# Substitutions in a minibinder against a NUDIX domain-containing protein

The starting design was a 65-residue minibinder with two helices, modelled against a NUDIX domain-containing protein from Hyphomicrobiales.

Target sequence: MSSPSPRPRLGVSVVIRRDEMVLLVQRGKPPYLGLWAFPGGGVEYGEALAVAAAREVREETGLTVDIGAVIDHAEILPGHESAGVGGHYVLVVFAARPTGGDLAAGDDAADARWFSAADLRSLEMTRDTNRILADLGMR

Starting design: MSRRRWTREELERRIARLERFEALVERMMNEAQADPEGNEEDLRAYARVAVAVSRMLEEARRELR

Computed backbone of the complex, before any changes:
Amino acid sequence: MSSPSPRPRLGVSVVIRRDEMVLLVQRGKPPYLGLWAFPGGGVEYGEALAVAAAREVREETGLTVDIGAVIDHAEILPGHESAGVGGHYVLVVFAARPTGGDLAAGDDAADARWFSAADLRSLEMTRDTNRILADLGMR
Amino acid sequence: MSRRRWTREELERRIARLERFEALVERMMNEAQADPEGNEEDLRAYARVAVAVSRMLEEARRELR
Repeated sequence: MSSPSPRPRLGVSVVIRRDEMVLLVQRGKPPYLGLWAFPGGGVEYGEALAVAAAREVREETGLTVDIGAVIDHAEILPGHESAGVGGHYVLVVFAARPTGGDLAAGDDAADARWFSAADLRSLEMTRDTNRILADLGMR
Repeated sequence: MSRRRWTREELERRIARLERFEALVERMMNEAQADPEGNEEDLRAYARVAVAVSRMLEEARRELR
């Protein structure tokens, strides 16, 4: 019996909008350390994707949310220089609305903030975050 | 807030991206089905994503026409 080849893992990412603002977190770990991105992370064994999405938002931002539809995806590809460090993730991107909690960066996030479209113009963010925001008319 | 209207070129790029995503999800499902250690919850998650991608593709293709 042979092991299957390595394959991408599922993760989640969450676009949380309130009024004309969107919630981003500043990444506190590689890959993309220091860049802004949507909150999200890996899916745990036995965990529904929407449950993982809500959990990651709570852990990283302190907020509770109603998770809505899948609206996009993103990929994190392993770096050729990252011997055993990077992974291959396919992130399922959900829309969500905040329902409660007090915003506070937590877990592996260095910061968490609401951004208006004007705020986003000079912000250093991941490529997929920038693309998704542009598709939403905020970039 | 309503989404701005996409150009034909933007729609074509979105469709191409979603088609690659659809193919990737299909591959992940096939690999999970072949894995003796695989489980039904992973397959259900992939299936839900596949349905969502199919819906997004149908909407984008309809808008392009």

The binder's first helix lay across the target's strands. Its Arg14 and Arg17 formed salt bridges with target Asp72, while Phe21, Leu24 and Met28 covered a patch that included target His73, Val90 and Leu10. The second helix ran from target Gly46 and Leu49 to Val70 and Ile71. In the loops, binder Trp6 rested on target Asp135 and binder Asp35 paired with target Arg7.

All structures and binding effects here are model predictions, and experiments might show something different.

## Step 1: Trp6Tyr

Binder Trp6, in the N-terminal loop, lay against target Asp135. Replacing it with tyrosine reduced predicted binding, and the starting design remained the working design. The variant could not be placed reliably, so any explanation is tentative, but the broader indole ring may have been needed to seat this loop.

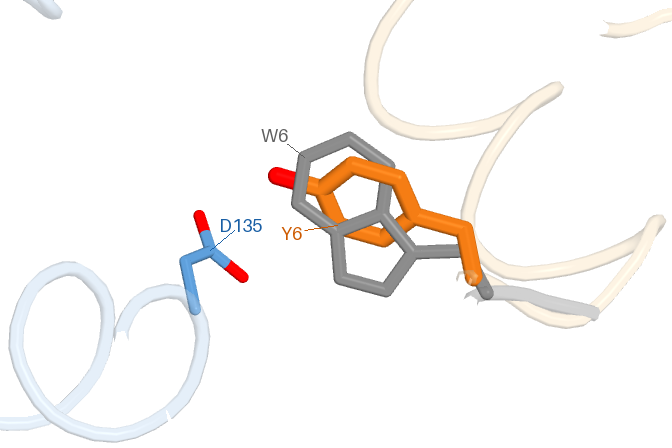
Trp6Tyr laid onto the earlier pose near target Asp135, with the old side chain gray, the new one orange and target residues blue. Only one of the repeated predictions is pictured each time, with dashes for its possible hydrogen bonds; the text goes by what most predictions agree on, which may be fewer bonds.

## Step 2: Arg4Met

In the same loop, binder Arg4 only grazed target Ala134. With methionine there, predicted affinity was lower, and the substitution was dropped. The model settled on no dependable pose, and so faint an original contact does not explain the loss.

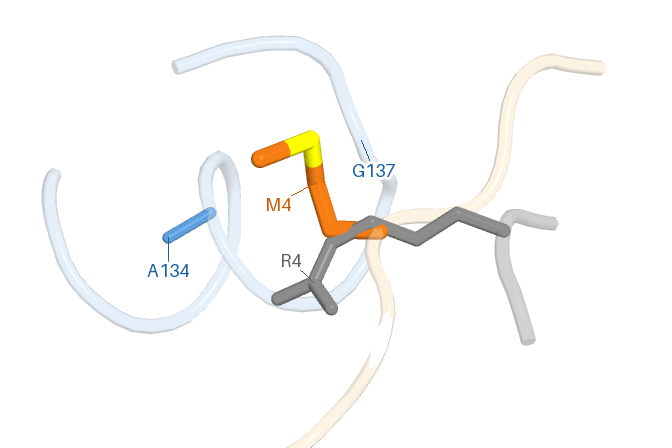
Arg4Met beside target Ala134 and Gly137.

## Step 3: Arg27Asn and Met28Leu

On the binder's first helix, Arg27 had no lasting contact with the target, while Met28 touched target Pro8 and Leu10. The pair of substitutions left predicted binding essentially unchanged and was not kept. Asn27 also stayed clear of the target, and Leu28 held Pro8 but lost Leu10, suggesting that this reach was dispensable.

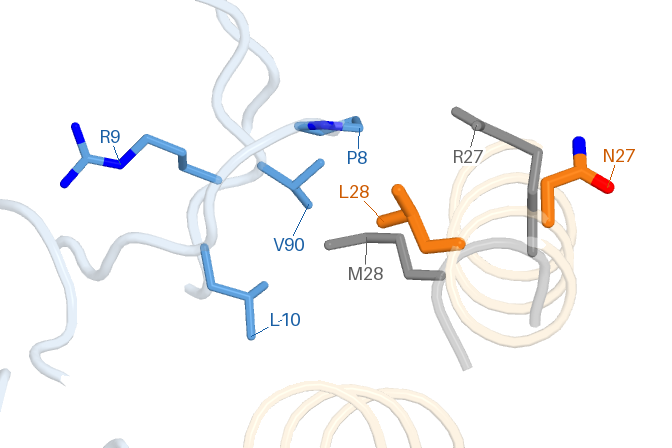
Arg27Asn and Met28Leu near target Pro8, Arg9, Leu10 and Val90.

## Step 4: Glu41Gln and Ala45Gln

On the second helix, binder Glu41 sat against target Gly46, and binder Ala45 against target Leu49. Predicted affinity was higher with both changed to glutamine, and this became the working design. Gln41 now met target Ala48, and Gln45 spanned Ala48 and Leu49, although binder Met28 left target Pro8 and the salt bridge to target Arg7 from binder Asp35 was lost. A longer side chain at 45 may have filled empty space, but this step could not separate the two substitutions.

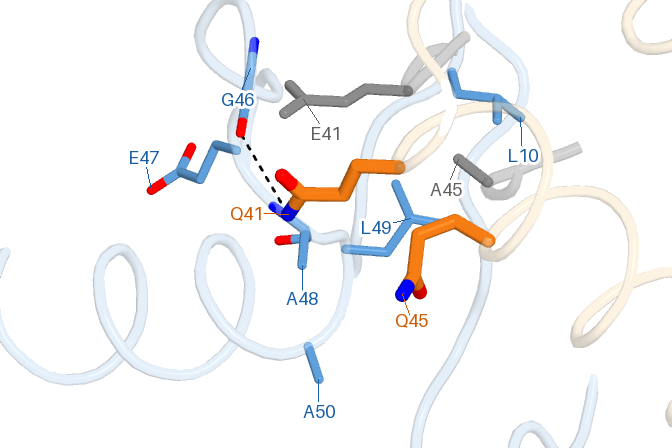
Glu41Gln and Ala45Gln beside target Gly46, Glu47, Ala48 and Leu49.

## Step 5: Met28Trp

Binder Met28 now contacted target Arg9 and Leu10. Tryptophan made little difference to predicted binding and was not adopted. Its ring covered target Leu10 and Val90, while binder Leu24 lost Val90 and binder Met1 lost target Leu136. The extra bulk seemed to trade one contact for another.

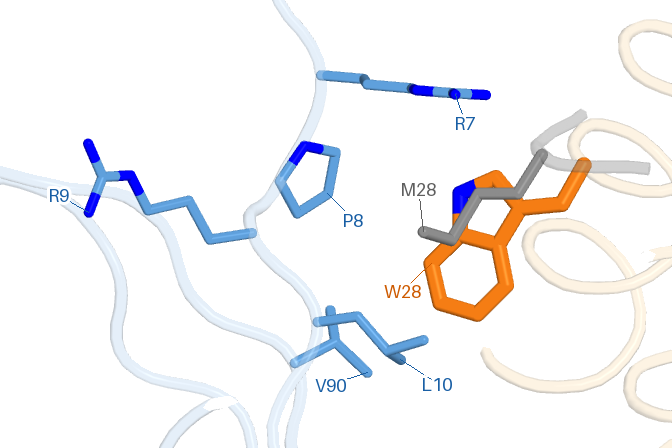
Met28Trp among target Arg7, Pro8, Arg9, Leu10 and Val90.

## Step 6: Phe21Leu

Binder Phe21, midway along the first helix, pressed against His73 and Val90 on the target's strands. Leucine gave a far lower predicted affinity and was discarded. No reliable pose emerged. Leucine is hydrophobic but smaller and not flat, so the site probably needed the broad face of an aromatic ring.

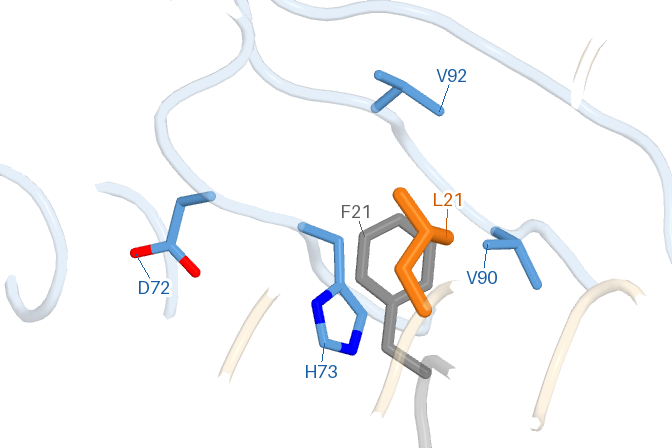
Phe21Leu near target Asp72, His73, Val90 and Val92.

## Step 7: Arg3Val and Phe21Trp

Binder Arg3 brushed target Asp135 and Leu136, and binder Phe21 covered target His73 and Val90. With valine and tryptophan in their places, predicted binding was about the same, and the working design stood. Val3 made no persistent contact, while Trp21 kept His73 and exchanged Val90 for Asp72. This fitted a preference for an aromatic ring at 21, though an offsetting effect from Val3 could not be excluded.

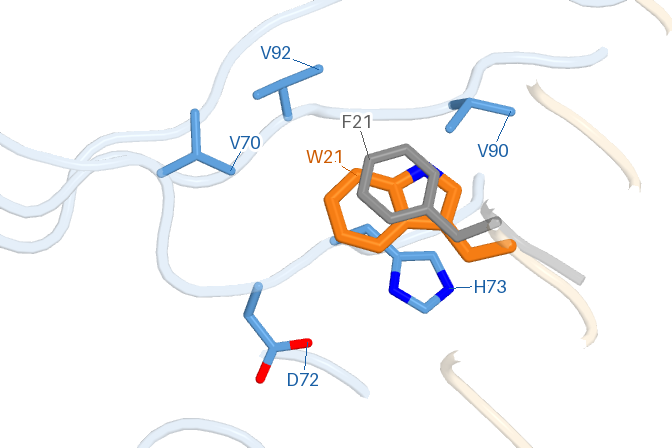
Phe21Trp near target Val70, Asp72, His73, Val90 and Val92.

## Step 8: Arg14Tyr and Ala52Gly

Binder Arg14 formed a salt bridge with target Asp72, and binder Ala52, on the second helix, touched target Val70. The double substitution reduced predicted binding and was set aside. Its placement on the target was uncertain. Tyrosine removed a complementary charge, while glycine removed a methyl group and tends to loosen helices, so either could have been responsible.

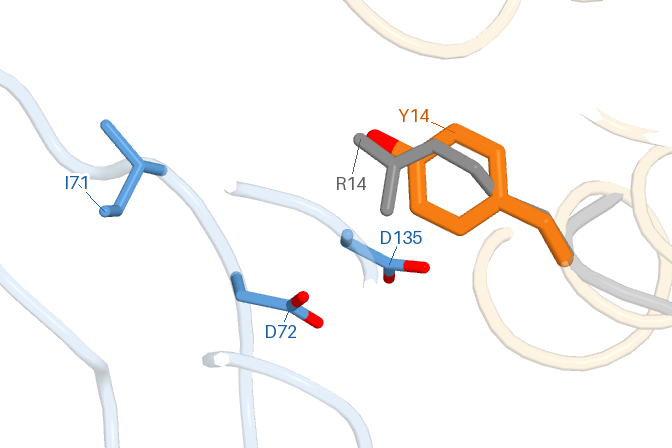
Arg14Tyr laid onto the earlier pose near target Ile71, Asp72 and Asp135.

## Step 9: Met56Leu

Farther along the second helix, binder Met56 rested on target Ile71. Predicted binding improved with leucine, which entered the working design. Leu56 kept the same partner, but hydrogen bonds appeared elsewhere: binder Ser2 to target Arg17, binder Trp6 to the backbone of target Asp135, and binder Arg14 to the backbone of target Ile71. Binder Glu31 lost a salt bridge with target Arg7. The branched, less flexible leucine may have settled this end of the binder more snugly.

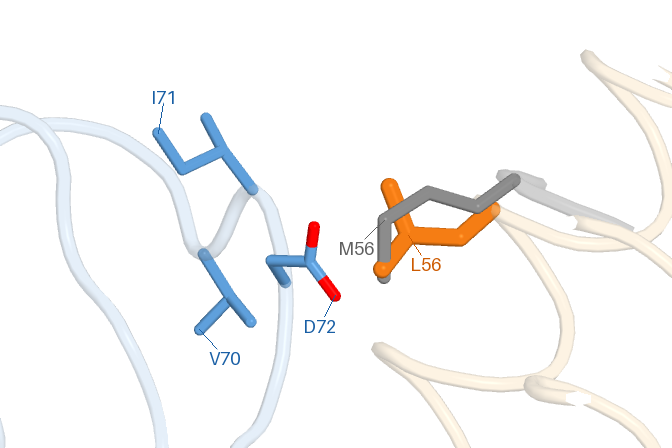
Met56Leu beside target Val70, Ile71 and Asp72.

## Step 10: Leu18His

Binder Leu18, on the first helix, scarcely reached target His73. Histidine raised predicted affinity and was carried forward. His18 lay against His73 and hydrogen-bonded to it, a polar interaction unavailable to leucine and the likely source of the gain. Nearby, binder Arg14 exchanged its bond to target Ile71 for a salt bridge with target Asp135. Binder Leu24 met target Glu75, and binder Met28 moved from target Leu10 to Val90.

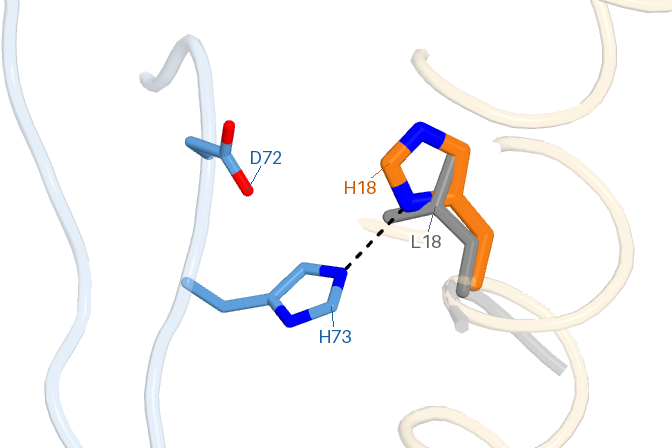
Leu18His beside target Asp72 and His73.

## Step 11: Gln41Glu

Binder Gln41 sat against Gly46 in a target loop. Restoring the original glutamate left predicted binding about unchanged, so glutamine stayed. Glu41 touched target Tyr45 and hydrogen-bonded to the Gly46 backbone. Binder Leu56 gained target Val70, while binder Gln45 lost target Leu49. The tolerance at 41 suggested that Ala45Gln had supplied the benefit in step 4.

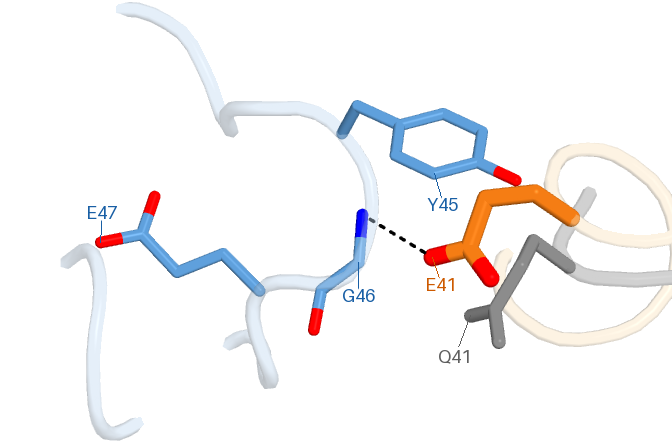
Gln41Glu beside target Tyr45, Gly46 and Glu47.

## Step 12: Met28Trp and Asp42Glu

Binder Met28 touched target Pro8 and Val90, and binder Asp42, on the second helix, paired with target Arg7. Predicted affinity was lower for the combination, which was not kept. Trp28 added a contact with Arg7, and Glu42 preserved the salt bridge. Binder Tyr46 bonded to the backbone of target Pro8, and binder Leu56 reached target Val70 and Asp72. However, binder Leu24 lost target Glu75 and binder Gln45 lost target Leu49. These mixed changes offered no clear cause.

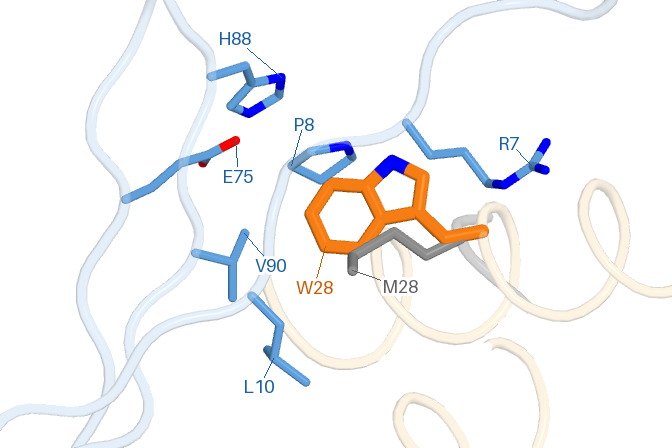
Met28Trp near target Arg7, Pro8, Glu75 and Val90.

## Step 13: Gln45Gly

Binder Gln45 hydrogen-bonded to the backbone of target Glu47 and leaned on target Leu49. Cutting it back to glycine reduced predicted binding, so glutamine was retained. Gly45 only skimmed target Leu10 and Leu49. Like the original alanine, it lacked a side chain that could reach the loop's backbone, and it may also have weakened the helix.

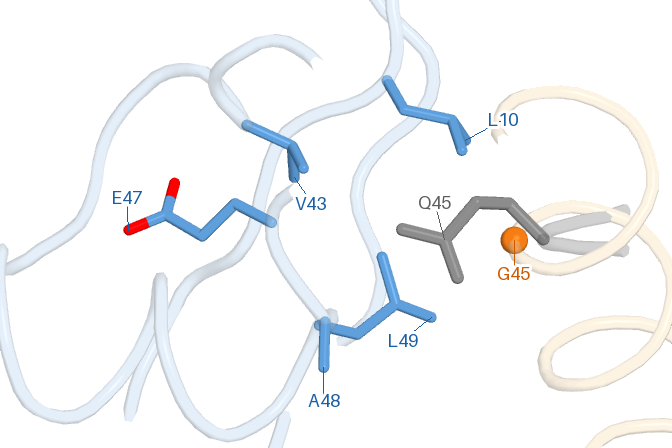
Gln45Gly near target Leu10, Glu47, Ala48 and Leu49.

## Step 14: Met1Phe and Arg48Glu

Binder Met1 nestled among target Val15, Arg17, Ala95 and Leu136, while binder Arg48, on the second helix, had no stable partner on the target. Together the substitutions improved predicted binding, giving a new working design. Phe1 kept methionine's contacts and added target Ile71. Glu48 lay against target Ala48 and Leu49 and hydrogen-bonded to the Leu49 backbone. Binder Gln45 gave up Leu49 but bonded to the backbone of target Glu44, while binder Val49 gained target Leu10 and binder Leu56 gained target Val70. A better-filled hydrophobic hollow and a carboxylate accepting a backbone hydrogen bond were both plausible causes, and neither was tested alone.

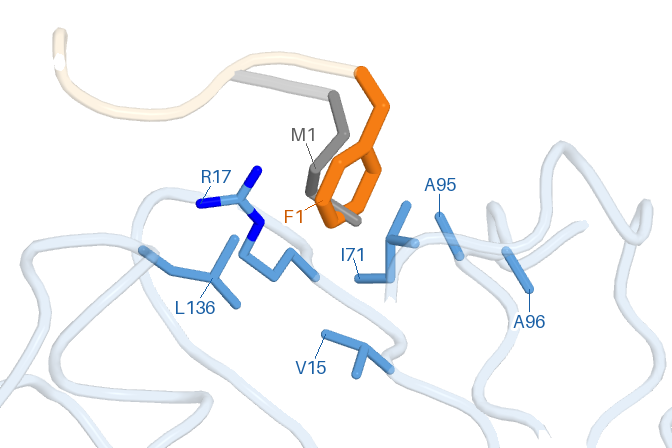
Met1Phe among target Val15, Arg17, Ile71, Ala95 and Leu136.

## Step 15: Gln41Glu

Binder Gln41 now touched both Tyr45 and Gly46 of the target. Glutamate brought no appreciable change in predicted affinity and was not adopted. It made the same contacts, suggesting that this loop was indifferent to the added charge.

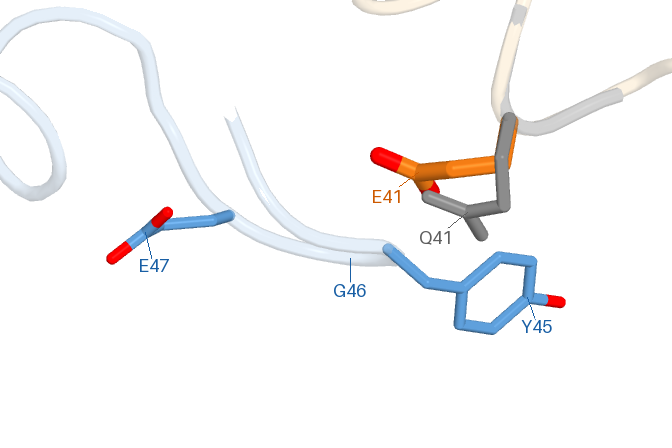
Gln41Glu next to target Tyr45, Gly46 and Glu47.

## Step 16: Arg14Lys and Tyr46Phe

Binder Arg14 bridged target Asp72 and Asp135, and binder Tyr46 rested on target Leu10. Predicted binding was reduced by these conservative substitutions, and both were dropped. Phe46 still met Leu10, but Lys14 paired only with Asp135. Binder Trp6 also lost its hydrogen bond to target Asp135, and binder Val49 left target Leu10. Arginine's broad guanidinium group probably spanned the aspartates better than lysine's amine, though the missing tyrosine hydroxyl may have contributed.

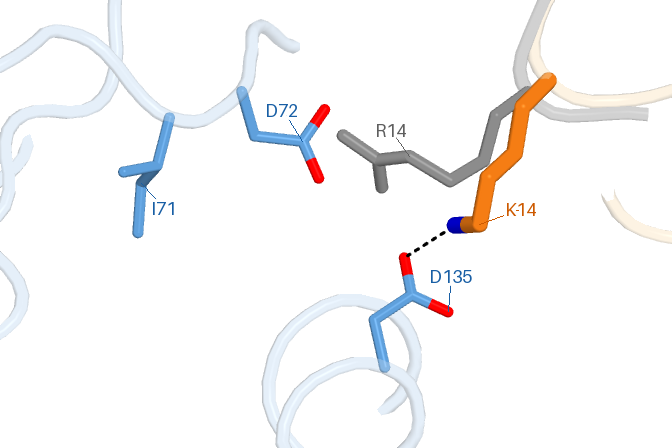
Arg14Lys near target Ile71, Asp72 and Asp135.

## Step 17: Leu24Lys and Gln41Glu

Binder Leu24 lay against target Glu75, and binder Gln41 against target Tyr45 and Gly46. Predicted affinity held about level with lysine and glutamate, and neither was kept. Lys24 added a salt bridge with Glu75, while Glu41 kept glutamine's contacts. The new ion pair may only have repaid the cost of drawing its charges out of water.

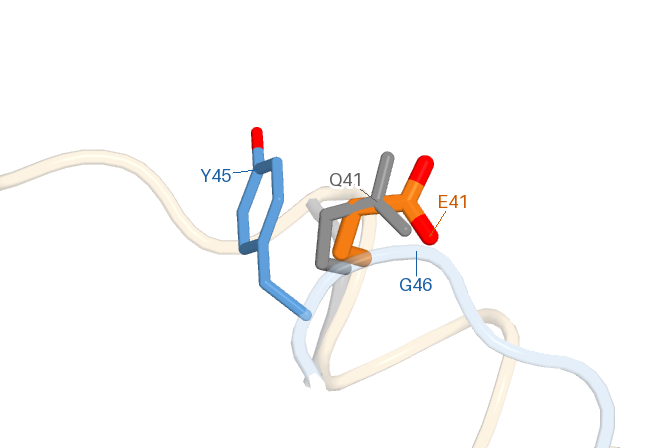
Gln41Glu beside target Tyr45 and Gly46.

## Step 18: Met28Trp and Asp42Glu

In the updated working design, binder Met28 still touched target Pro8 and Val90, and binder Asp42 still paired with target Arg7. Predicted binding was roughly unchanged by the two substitutions, which were left out. Both new side chains leaned on Arg7, Glu42 kept the salt bridge, and binder Tyr46 bonded to the backbone of target Pro8. In exchange, binder Leu24 lost target Glu75 and binder Asp35 lost Arg7. Here, as in step 12, added bulk seemed to rearrange contacts without benefit.

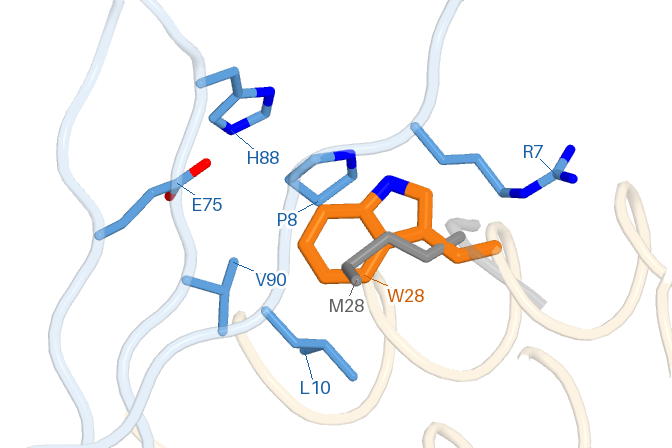
Met28Trp among target Arg7, Pro8, Leu10, Glu75 and Val90.

## What the predictions favor against this target

The best design came from step 14 and carried Met1Phe, Leu18His, Glu41Gln, Ala45Gln, Arg48Glu and Met56Leu. Its predicted affinity was far higher than the starting design's, and its interface was modelled with confidence.

Final design: FSRRRWTREELERRIARHERFEALVERMMNEAQADPEGNEQDLRQYAEVAVAVSRLLEEARRELR

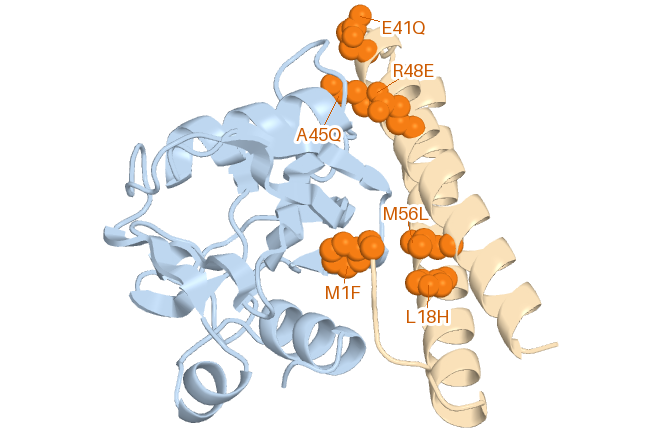
The final complex, with the target pale blue, the binder pale orange and side chains that differ from the start as orange spheres.

At the centre, the predictions favor an aromatic residue at binder position 21 over target His73 and Val90, with histidine at binder position 18 to hydrogen-bond to His73. Target Asp72 and Asp135 appear best served by arginine at binder position 14, supported by the binder's untested Arg17.

Along the binder's second helix, they favor leucine at 56 against target Val70 and Ile71, and long polar side chains, Gln45 and probably Glu48, that reach the target backbone between Glu44 and Leu49. In the binder's N-terminal loop, they favor keeping Arg4 and Trp6, and possibly phenylalanine at 1 for the hollow by target Val15 and Leu136.

Binder position 41 accepts glutamine or glutamate, while extra bulk near target Arg7 and a salt bridge to target Glu75 brought no predicted gain. The substitutions to avoid in the binder are glycine at 45, tyrosine at 6, methionine at 4, probably any loss of arginine at 14, and above all leucine in place of the ring at 21.